Researcher: The target is adenylate kinase from bacteria, and the binder is a small designed protein.
Target sequence: MKFVFLGPPGAGKGTQAARMAVRFNVQHASTGDMFRKAAAAGSELGRTVKDYLDSGRLVPDELTSRVVEELVLDAGDGYILDGYPRTLGQAEALAANLERRGLRLDGVVYFDLSDQEAVRRLTGRLVCSGCGRNYHREFMPPKATDVCDDCGAALRVRSDSAEDVVRQRLAVYHEMTEPLVRYYRDRGLLENVDASAAPDDVERATGALLERLARSEGDR
Starting binder: QKKRFRIEELIEIEKISPNTIKLKVKAKDENGKEVYLVIYINFPGEDTAKLRVEVGNESTEFEVSSDTAENFFMQILDRDDATYIAID

Computed backbone of the complex, before any changes:
């Protein structure tokens, strides 16, 4: 089972990747975790990654591709890639690396969410000014309005939860991600999941989709 | 002399020209102090992109591959991963 998960901010892509990885006993290959694991390794690659992370330099795409190869592709297990690829160039590098190994993705799952729903989810987010605990006005409200349950400090709207910022994020996200989405669609790999449903319904739909795609005639 | 910042929140995003995006972000320096960065990413349609990072009166410019710059930008849009940037 070899999948890529894509989706706009607010779609819950990371949550579903984690749930599916547990359900199907495959690696949840998030970019943050991959880089942390690489940096902790005592290898030459690990030391190189650590130098970039410690200095704050932007990691070159070729180094990112090597980390994905070593920690995910060469591990010989199933996986769900979350946060890679993010660009057309990364998608092309992934395809070349899989081809060299005689392997294919079973699918690319796009978590489809309307801008209206993404705005609703993202603008309802609150954060504690004192301890940093996260809340949501609708989905995870504090016990007392605008007061942190843990430390009693005021809750604030995150800067990136302002409606104008959220709408701009979404507009630019769609523009920048379109070539990547088109790349996978043109190759018959792209499958949509309706991310506007409740999380448990999204989980059920995603699970059923992954089971179907893993049984596809091309993988038999 | 290098200063590393952890980007915490996107404050402003603006496409200031067909090829250039301006980001204003709230970040933390290595001491955990809150600072504001202005980041310009110029995508000239070639293999490289140019970034300019402003903090206070300091400014640093550097080039990376267009894919590296695009990945950095998309990380900021996704907002769920820790994202770092440094200046000299």
All structures and binding outcomes here are computed estimates from predicted interfaces; none has been measured. The first candidate is Asp67Asn. What does that position do?

Modeller: Asp67 is on the binder's first helix, against the target's Asp61, so two negative charges sit close together. Asn is similar in size but neutral. The candidate strongly underperforms the starting design in silico, and the model no longer places the binder with confidence. Easing a charge clash might have been expected to help, so the contacts don't explain this result. The starting design remains the running best.

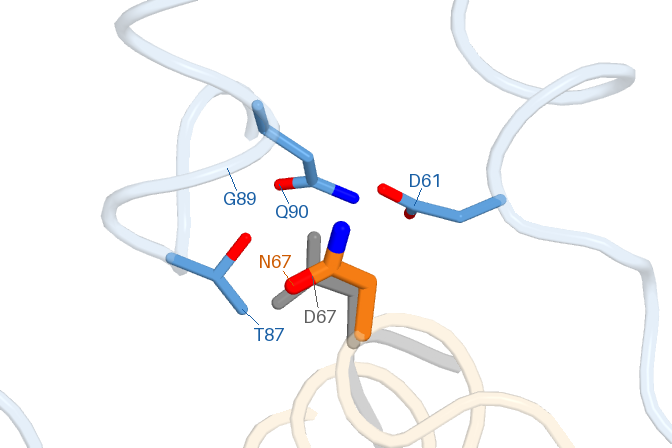
Asp67Asn in close-up, with the old side chain gray, the new one orange and the target's Asp61, Thr87, Gly89 and Gln90 blue. Here and below, any dashes link polar atoms that lie close in one sampled model; the text goes by what most predictions agree on, which may be fewer bonds.

Researcher: Next is Glu9Gln, on the binder's first strand.

Modeller: Glu9 forms a salt bridge with the target's Arg156 and hydrogen-bonds to Ser159, through both its side chain and its backbone. With Gln, the candidate is predicted to bind worse than the running best, which stays. Gln9 keeps no steady contact with the target, and neighbouring Leu10 loses its backbone pairing with Asp160. A likely reason is that neutral Gln cannot replace the acid's charge attraction to Arg156.

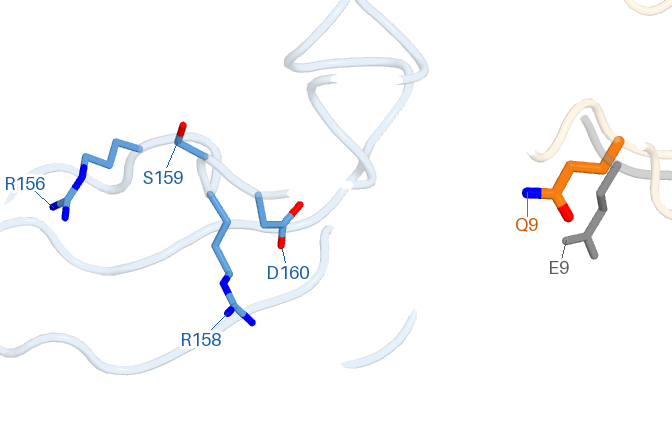
Glu9Gln beside the target's Arg156, Arg158, Ser159 and Asp160.

Researcher: And Ala86Glu, on the last strand?

Modeller: Ala86 pairs backbone to backbone with the target's Gly56 and rests its small side chain against that residue. The mutation is expected to hurt badly: predicted binding is far weaker, and no dependable placement emerges. Glu is much larger and charged, so it probably doesn't suit a spot where Ala sits close to Gly56. The starting design is kept.

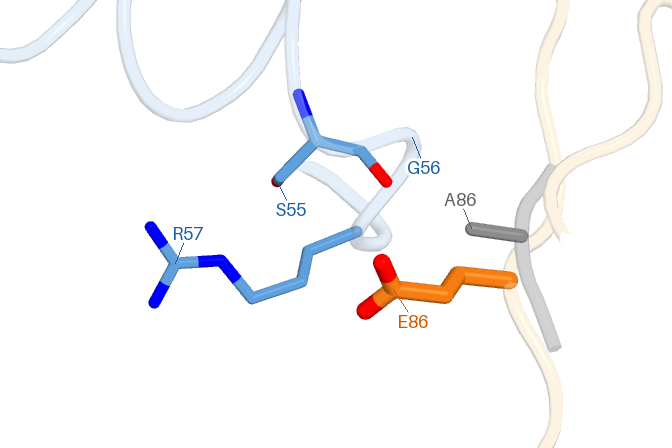
Ala86Glu beside the target's Ser55, Gly56 and Arg57.

Researcher: What about Asp81Leu, in the loop after the helix?

Modeller: Asp81 hydrogen-bonds to the target's Thr31 and forms a salt bridge with its Arg86. The Leu version is inferior by the score, and the running best is unchanged. Leu81 holds no steady contact. The binder's Asp80 picks up a salt bridge to Arg86, and Arg4 gains one to the target's Asp54, yet neither rescues the candidate. Presumably a nonpolar side chain is a poor partner for Thr31 and Arg86.

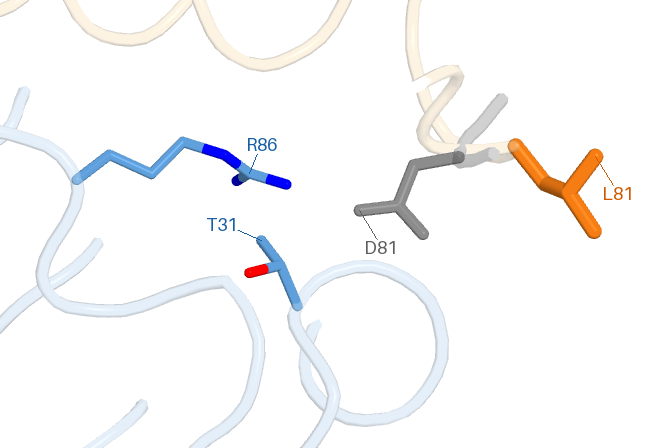
Asp81Leu beside the target's Thr31 and Arg86.

Researcher: Then Asp78Glu, near the end of the helix.

Modeller: Asp78 makes a salt bridge with the target's Arg86. Glu has the same charge on a longer side chain. This candidate outperforms the starting design in silico and becomes the running best. Glu78 keeps the salt bridge and also lies against Arg86 and Tyr173. The extra length probably allows that added contact without giving up the charge pairing. Asp80 now bridges to Arg86 too, while Leu10 loses its backbone pairing with Asp160.

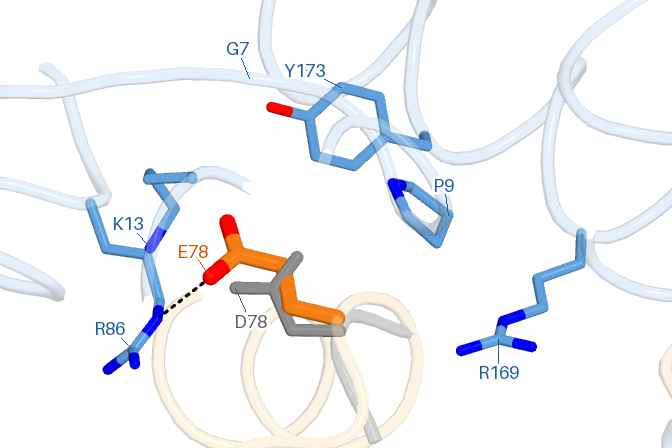
Asp78Glu beside the target's Gly7, Pro9, Lys13, Arg86, Arg169 and Tyr173.

Researcher: On that new background, Leu77Ala. What does the Leu touch?

Modeller: Leu77 is on the helix face turned toward the target, where it packs against Arg169, Val172 and Tyr173. Its backbone also hydrogen-bonds to Arg169. Predicted binding is weaker with Ala, so Asp78Glu alone remains the running best. The backbone bond survives but the side-chain packing is gone, which suggests that Ala is too small to fill the space.

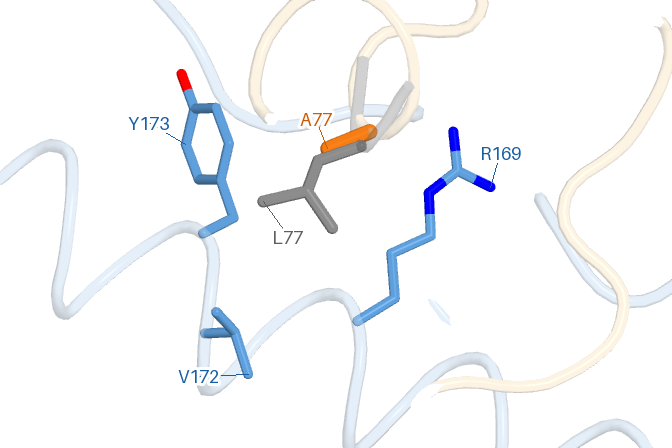
Leu77Ala beside the target's Arg169, Val172 and Tyr173.

Researcher: Ile11Glu, back on the first strand?

Modeller: Ile11 sits at the edge, with only slight contact to the target's Ser159 and Val165. By the score, the change makes essentially no difference, and the running best is kept. Glu11 does gain a hydrogen bond to Ser159 and rests against it. That new polar contact apparently adds little to the predicted binding.

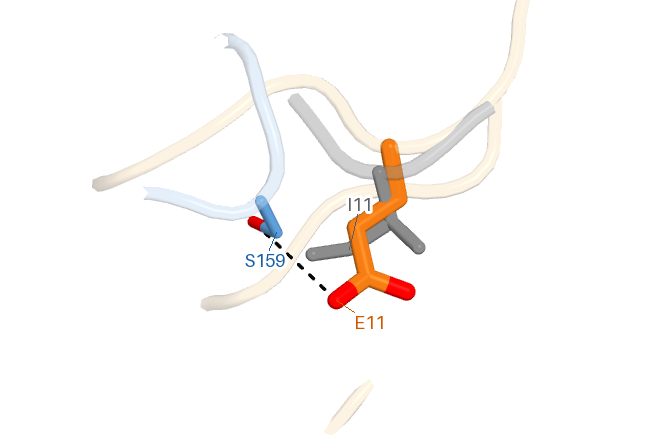
Ile11Glu beside the target's Ser159.

Researcher: Now Thr68Tyr, on the helix.

Modeller: Thr68 packs against the target's Leu58, and its side chain hydrogen-bonds to the backbone of Asp61. The Tyr candidate is far inferior by the score, and the model loses its confident placement of the binder. Tyr is much bulkier, so it may not fit where Thr does. The running best stands.

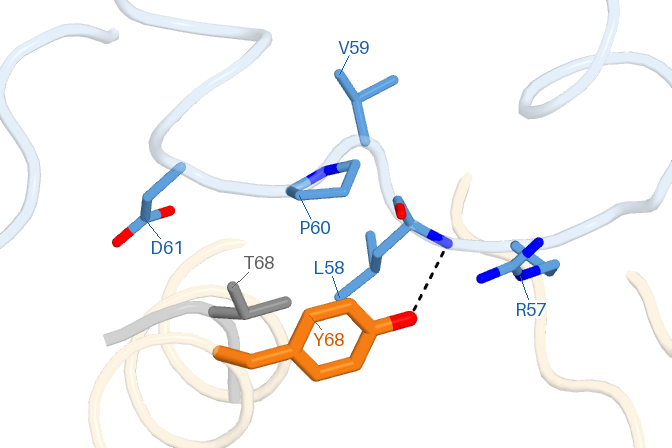
Thr68Tyr beside the target's Arg57, Leu58, Val59, Pro60 and Asp61.

Researcher: Asp80Gly, in the loop just past the helix?

Modeller: In the running best, Asp80 has a salt bridge with the target's Arg86. Gly removes the side chain altogether. Even so, the candidate is predicted to bind better, and it becomes the running best, now carrying Asp78Glu + Asp80Gly. Gly80 itself has only marginal contact with Arg169. Elsewhere, Arg4 gains a salt bridge with the target's Asp54 and a hydrogen bond to its backbone, and Met74 reaches Thr177. Glu78 still pairs with Arg86, which may be why the loss is tolerated, but the contacts don't settle where the gain comes from.

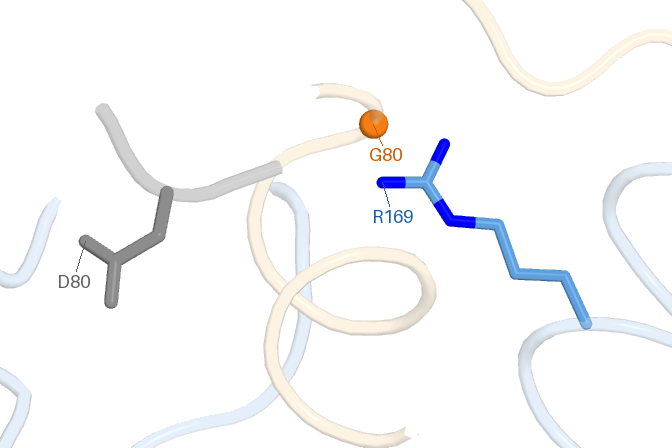
Asp80Gly beside the target's Arg169, with the old binder laid onto the new pose.

Researcher: Glu78Arg revisits the helix position, with the charge reversed.

Modeller: Glu78 bridges to the target's Arg86, packs against Tyr173 and hydrogen-bonds through its backbone to Arg169. The Arg version is expected to hurt severely, with no trustworthy pose. The likeliest reason is charge: a positive side chain would face Arg86 instead of pairing with it. The running best is unchanged.

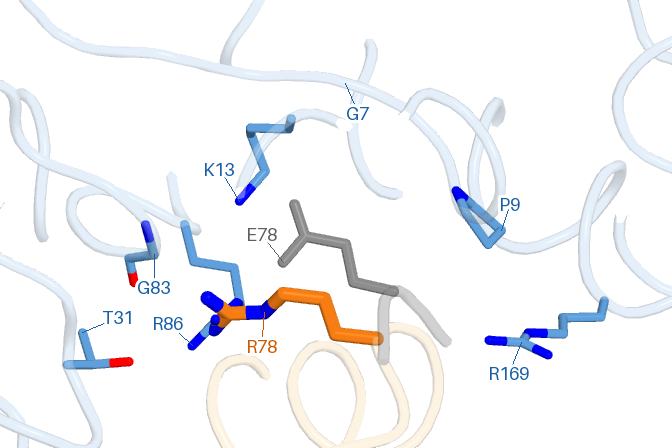
Glu78Arg, laid onto the earlier pose, beside the target's Gly7, Pro9, Lys13, Thr31, Gly83, Arg86 and Arg169.

Researcher: Lys2Arg, near the start of the chain?

Modeller: Lys2 lies in a loop and only grazes the target's Ser55. The two designs come out level in silico, so the running best stays. Arg2 adds a hydrogen bond to the backbone of Ser55, but the positive charge is the same as before, and one more bond at this edge seems to count for little.

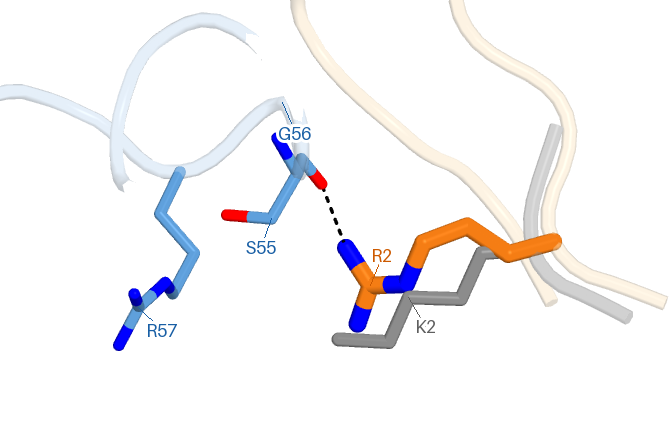
Lys2Arg beside the target's Ser55, Gly56 and Arg57.

Researcher: Gln75Trp puts a large aromatic on the helix.

Modeller: Gln75 packs against the target's Arg86. Trp is predicted to bind worse, and the running best is kept. This happens although Trp75 touches more of the target, reaching Thr31, Gly32 and Phe35 as well as Arg86. Arg4 loses its hydrogen bond to the backbone of Asp54, but whether that accounts for the drop is unclear. More contact is not automatically better.

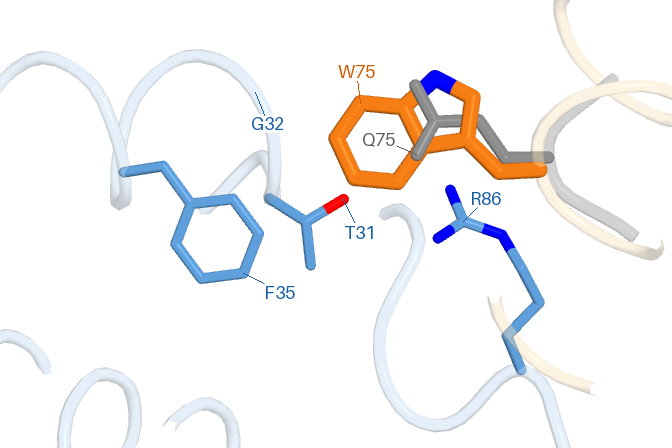
Gln75Trp beside the target's Thr31, Gly32, Phe35 and Arg86.

Researcher: Leu77Val returns to the position where Ala was tried.

Modeller: Leu77 still packs against Arg169, Val172 and Tyr173 and keeps its backbone bond to Arg169. Val underperforms the running best by a wide margin. It retains the backbone bond and the packing on Arg169 and Tyr173, but loses Val172, and Met74 loses Thr177. Val's shorter side chain may leave part of the space unfilled, though that alone hardly explains so large a drop. The running best holds.

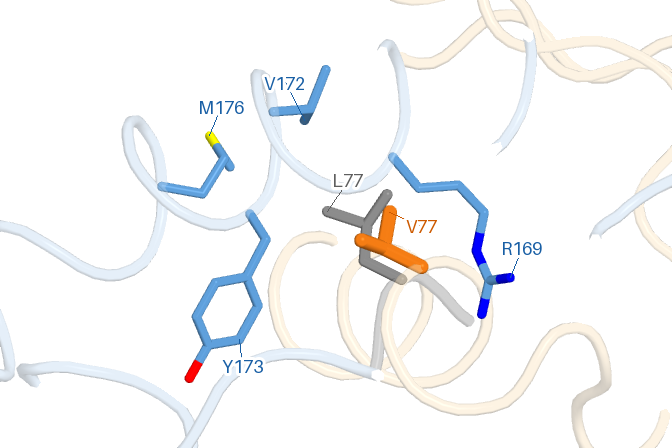
Leu77Val beside the target's Arg169, Val172, Tyr173 and Met176.

Researcher: And Leu77Phe, going larger?

Modeller: The same Leu contacts are at stake. Predicted binding is much weaker, and the running best stays. Phe77 reaches Pro9 and still packs on Arg169 and Tyr173, but it loses Val172 and the backbone bond to Arg169. Met74 also gives up Met176 and Thr177. The larger, aromatic ring probably fits this space poorly.

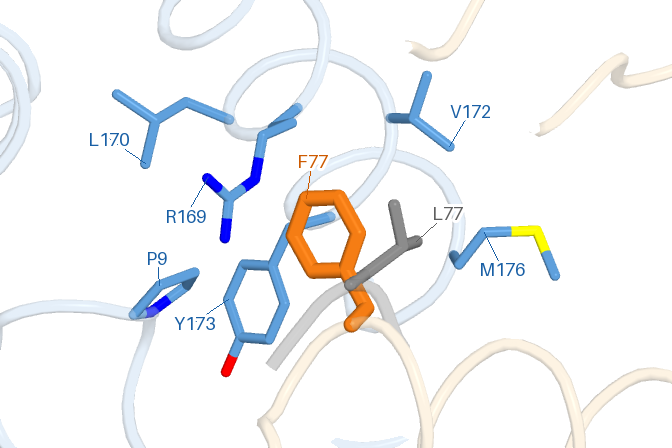
Leu77Phe beside the target's Pro9, Arg169, Leu170, Val172, Tyr173 and Met176.

Researcher: Glu9Phe, on the first strand?

Modeller: In the running best, Glu9 hydrogen-bonds to the backbone of the target's Asp160 and packs against it, despite their like charges. Phe is far inferior by the score. The whole pose shifts, leaving Phe9 against Asn134, and Leu77 loses its packing on Arg169. A nonpolar ring cannot replace Glu9's hydrogen bond, which may contribute. The running best is unchanged.

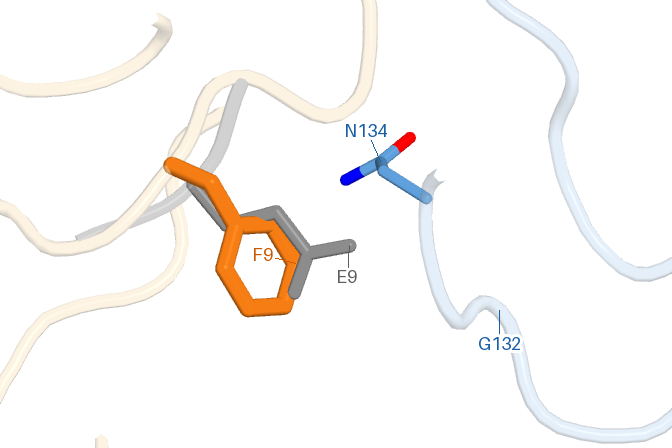
Glu9Phe beside the target's Gly132 and Asn134, with the old binder laid onto the new pose.

Researcher: Glu9Asp keeps the acid but shortens it.

Modeller: Glu9 has the same contacts with Asp160 as before. This time the score barely separates the two, and the running best is retained. Asp9 swaps the backbone hydrogen bond for a salt bridge with the target's Arg125, while staying close to Asp160. Keeping the negative charge probably matters more here than the exact length.

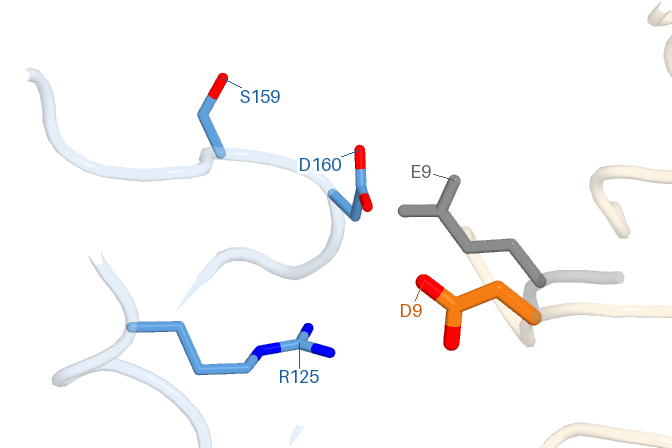
Glu9Asp beside the target's Arg125, Ser159 and Asp160.

Researcher: Thr68Lys, at the position where Tyr was tried?

Modeller: Thr68 still packs on Leu58 and hydrogen-bonds to the backbone of Asp61. With Lys, the candidate is predicted to bind far worse, and the running best remains. Lys68 keeps Leu58 but loses the hydrogen bond, and Arg4 loses its salt bridge with Asp54. As with Tyr, a larger side chain seems a poor substitute for compact, polar Thr.

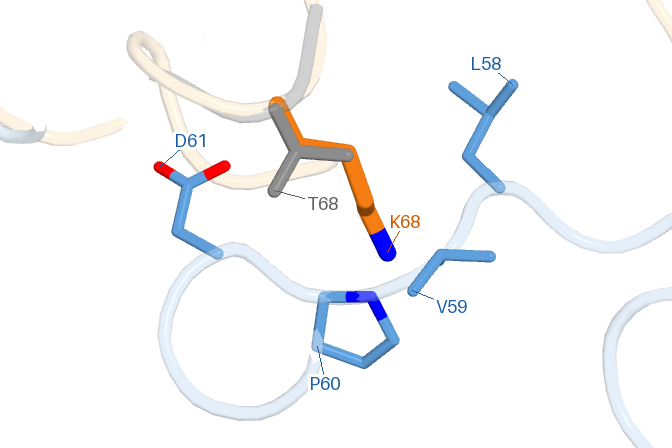
Thr68Lys beside the target's Leu58, Val59, Pro60 and Asp61.

Researcher: Asp67Phe, at the position where Asn was tried?

Modeller: Asp67 still sits near the like-charged Asp61. Phe strongly underperforms in silico, again without a confident pose, so the running best is kept. Phe is bulky and nonpolar, which may not suit this polar spot, but the contacts don't show why Asp itself is favored.

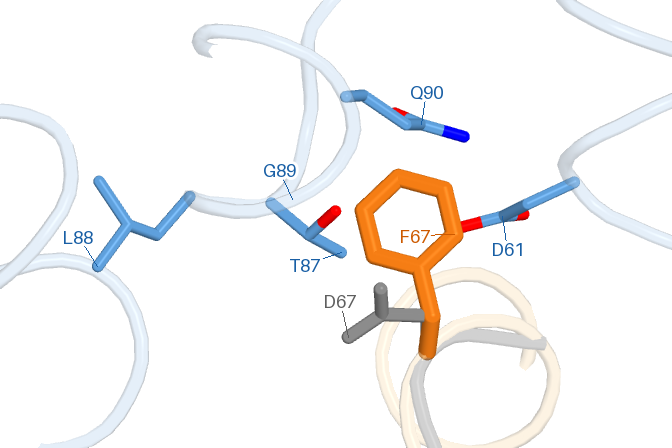
Asp67Phe, laid onto the earlier pose, beside the target's Asp61, Thr87, Leu88, Gly89 and Gln90.

Researcher: So which design finishes best overall?

Modeller: The starting design with Asp78Glu + Asp80Gly, which is superior to the start by the score.
Final binder: QKKRFRIEELIEIEKISPNTIKLKVKAKDENGKEVYLVIYINFPGEDTAKLRVEVGNESTEFEVSSDTAENFFMQILERGDATYIAID

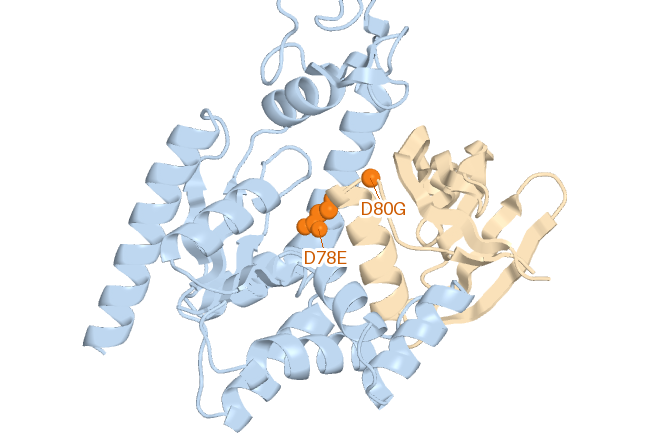
The whole final complex, with the target pale blue, the binder pale orange and the side chains that differ from the start shown as orange spheres.

Researcher: What does this target want from a binder?

Modeller: The predictions favor a helix that carries much of the interface. At 77 they favor Leu, against the target's Arg169, Val172 and Tyr173; Ala, Val and Phe all score worse. At 78 they favor an acid facing Arg86, with Glu ahead of Asp and Arg strongly disfavored. Position 68 wants small, polar Thr, not Tyr or Lys. Asp67 is best left alone, though the reason is unclear.

Researcher: And away from the helix?

Modeller: On the first strand, position 9 favors an acid: Glu and Asp score alike, while Gln and Phe fall behind. Arg4 near Asp54 and Lys15 paired with Glu175 look like useful charge matches, but neither was varied. Position 86 favors small Ala over Glu beside Gly56. In the loop, Gly is favored at 80, while replacing Asp81 with Leu hurt in the starting design. Things to avoid are a positive charge facing Arg86, bulk in tight spots, and extra contact for its own sake, as Gln75Trp shows.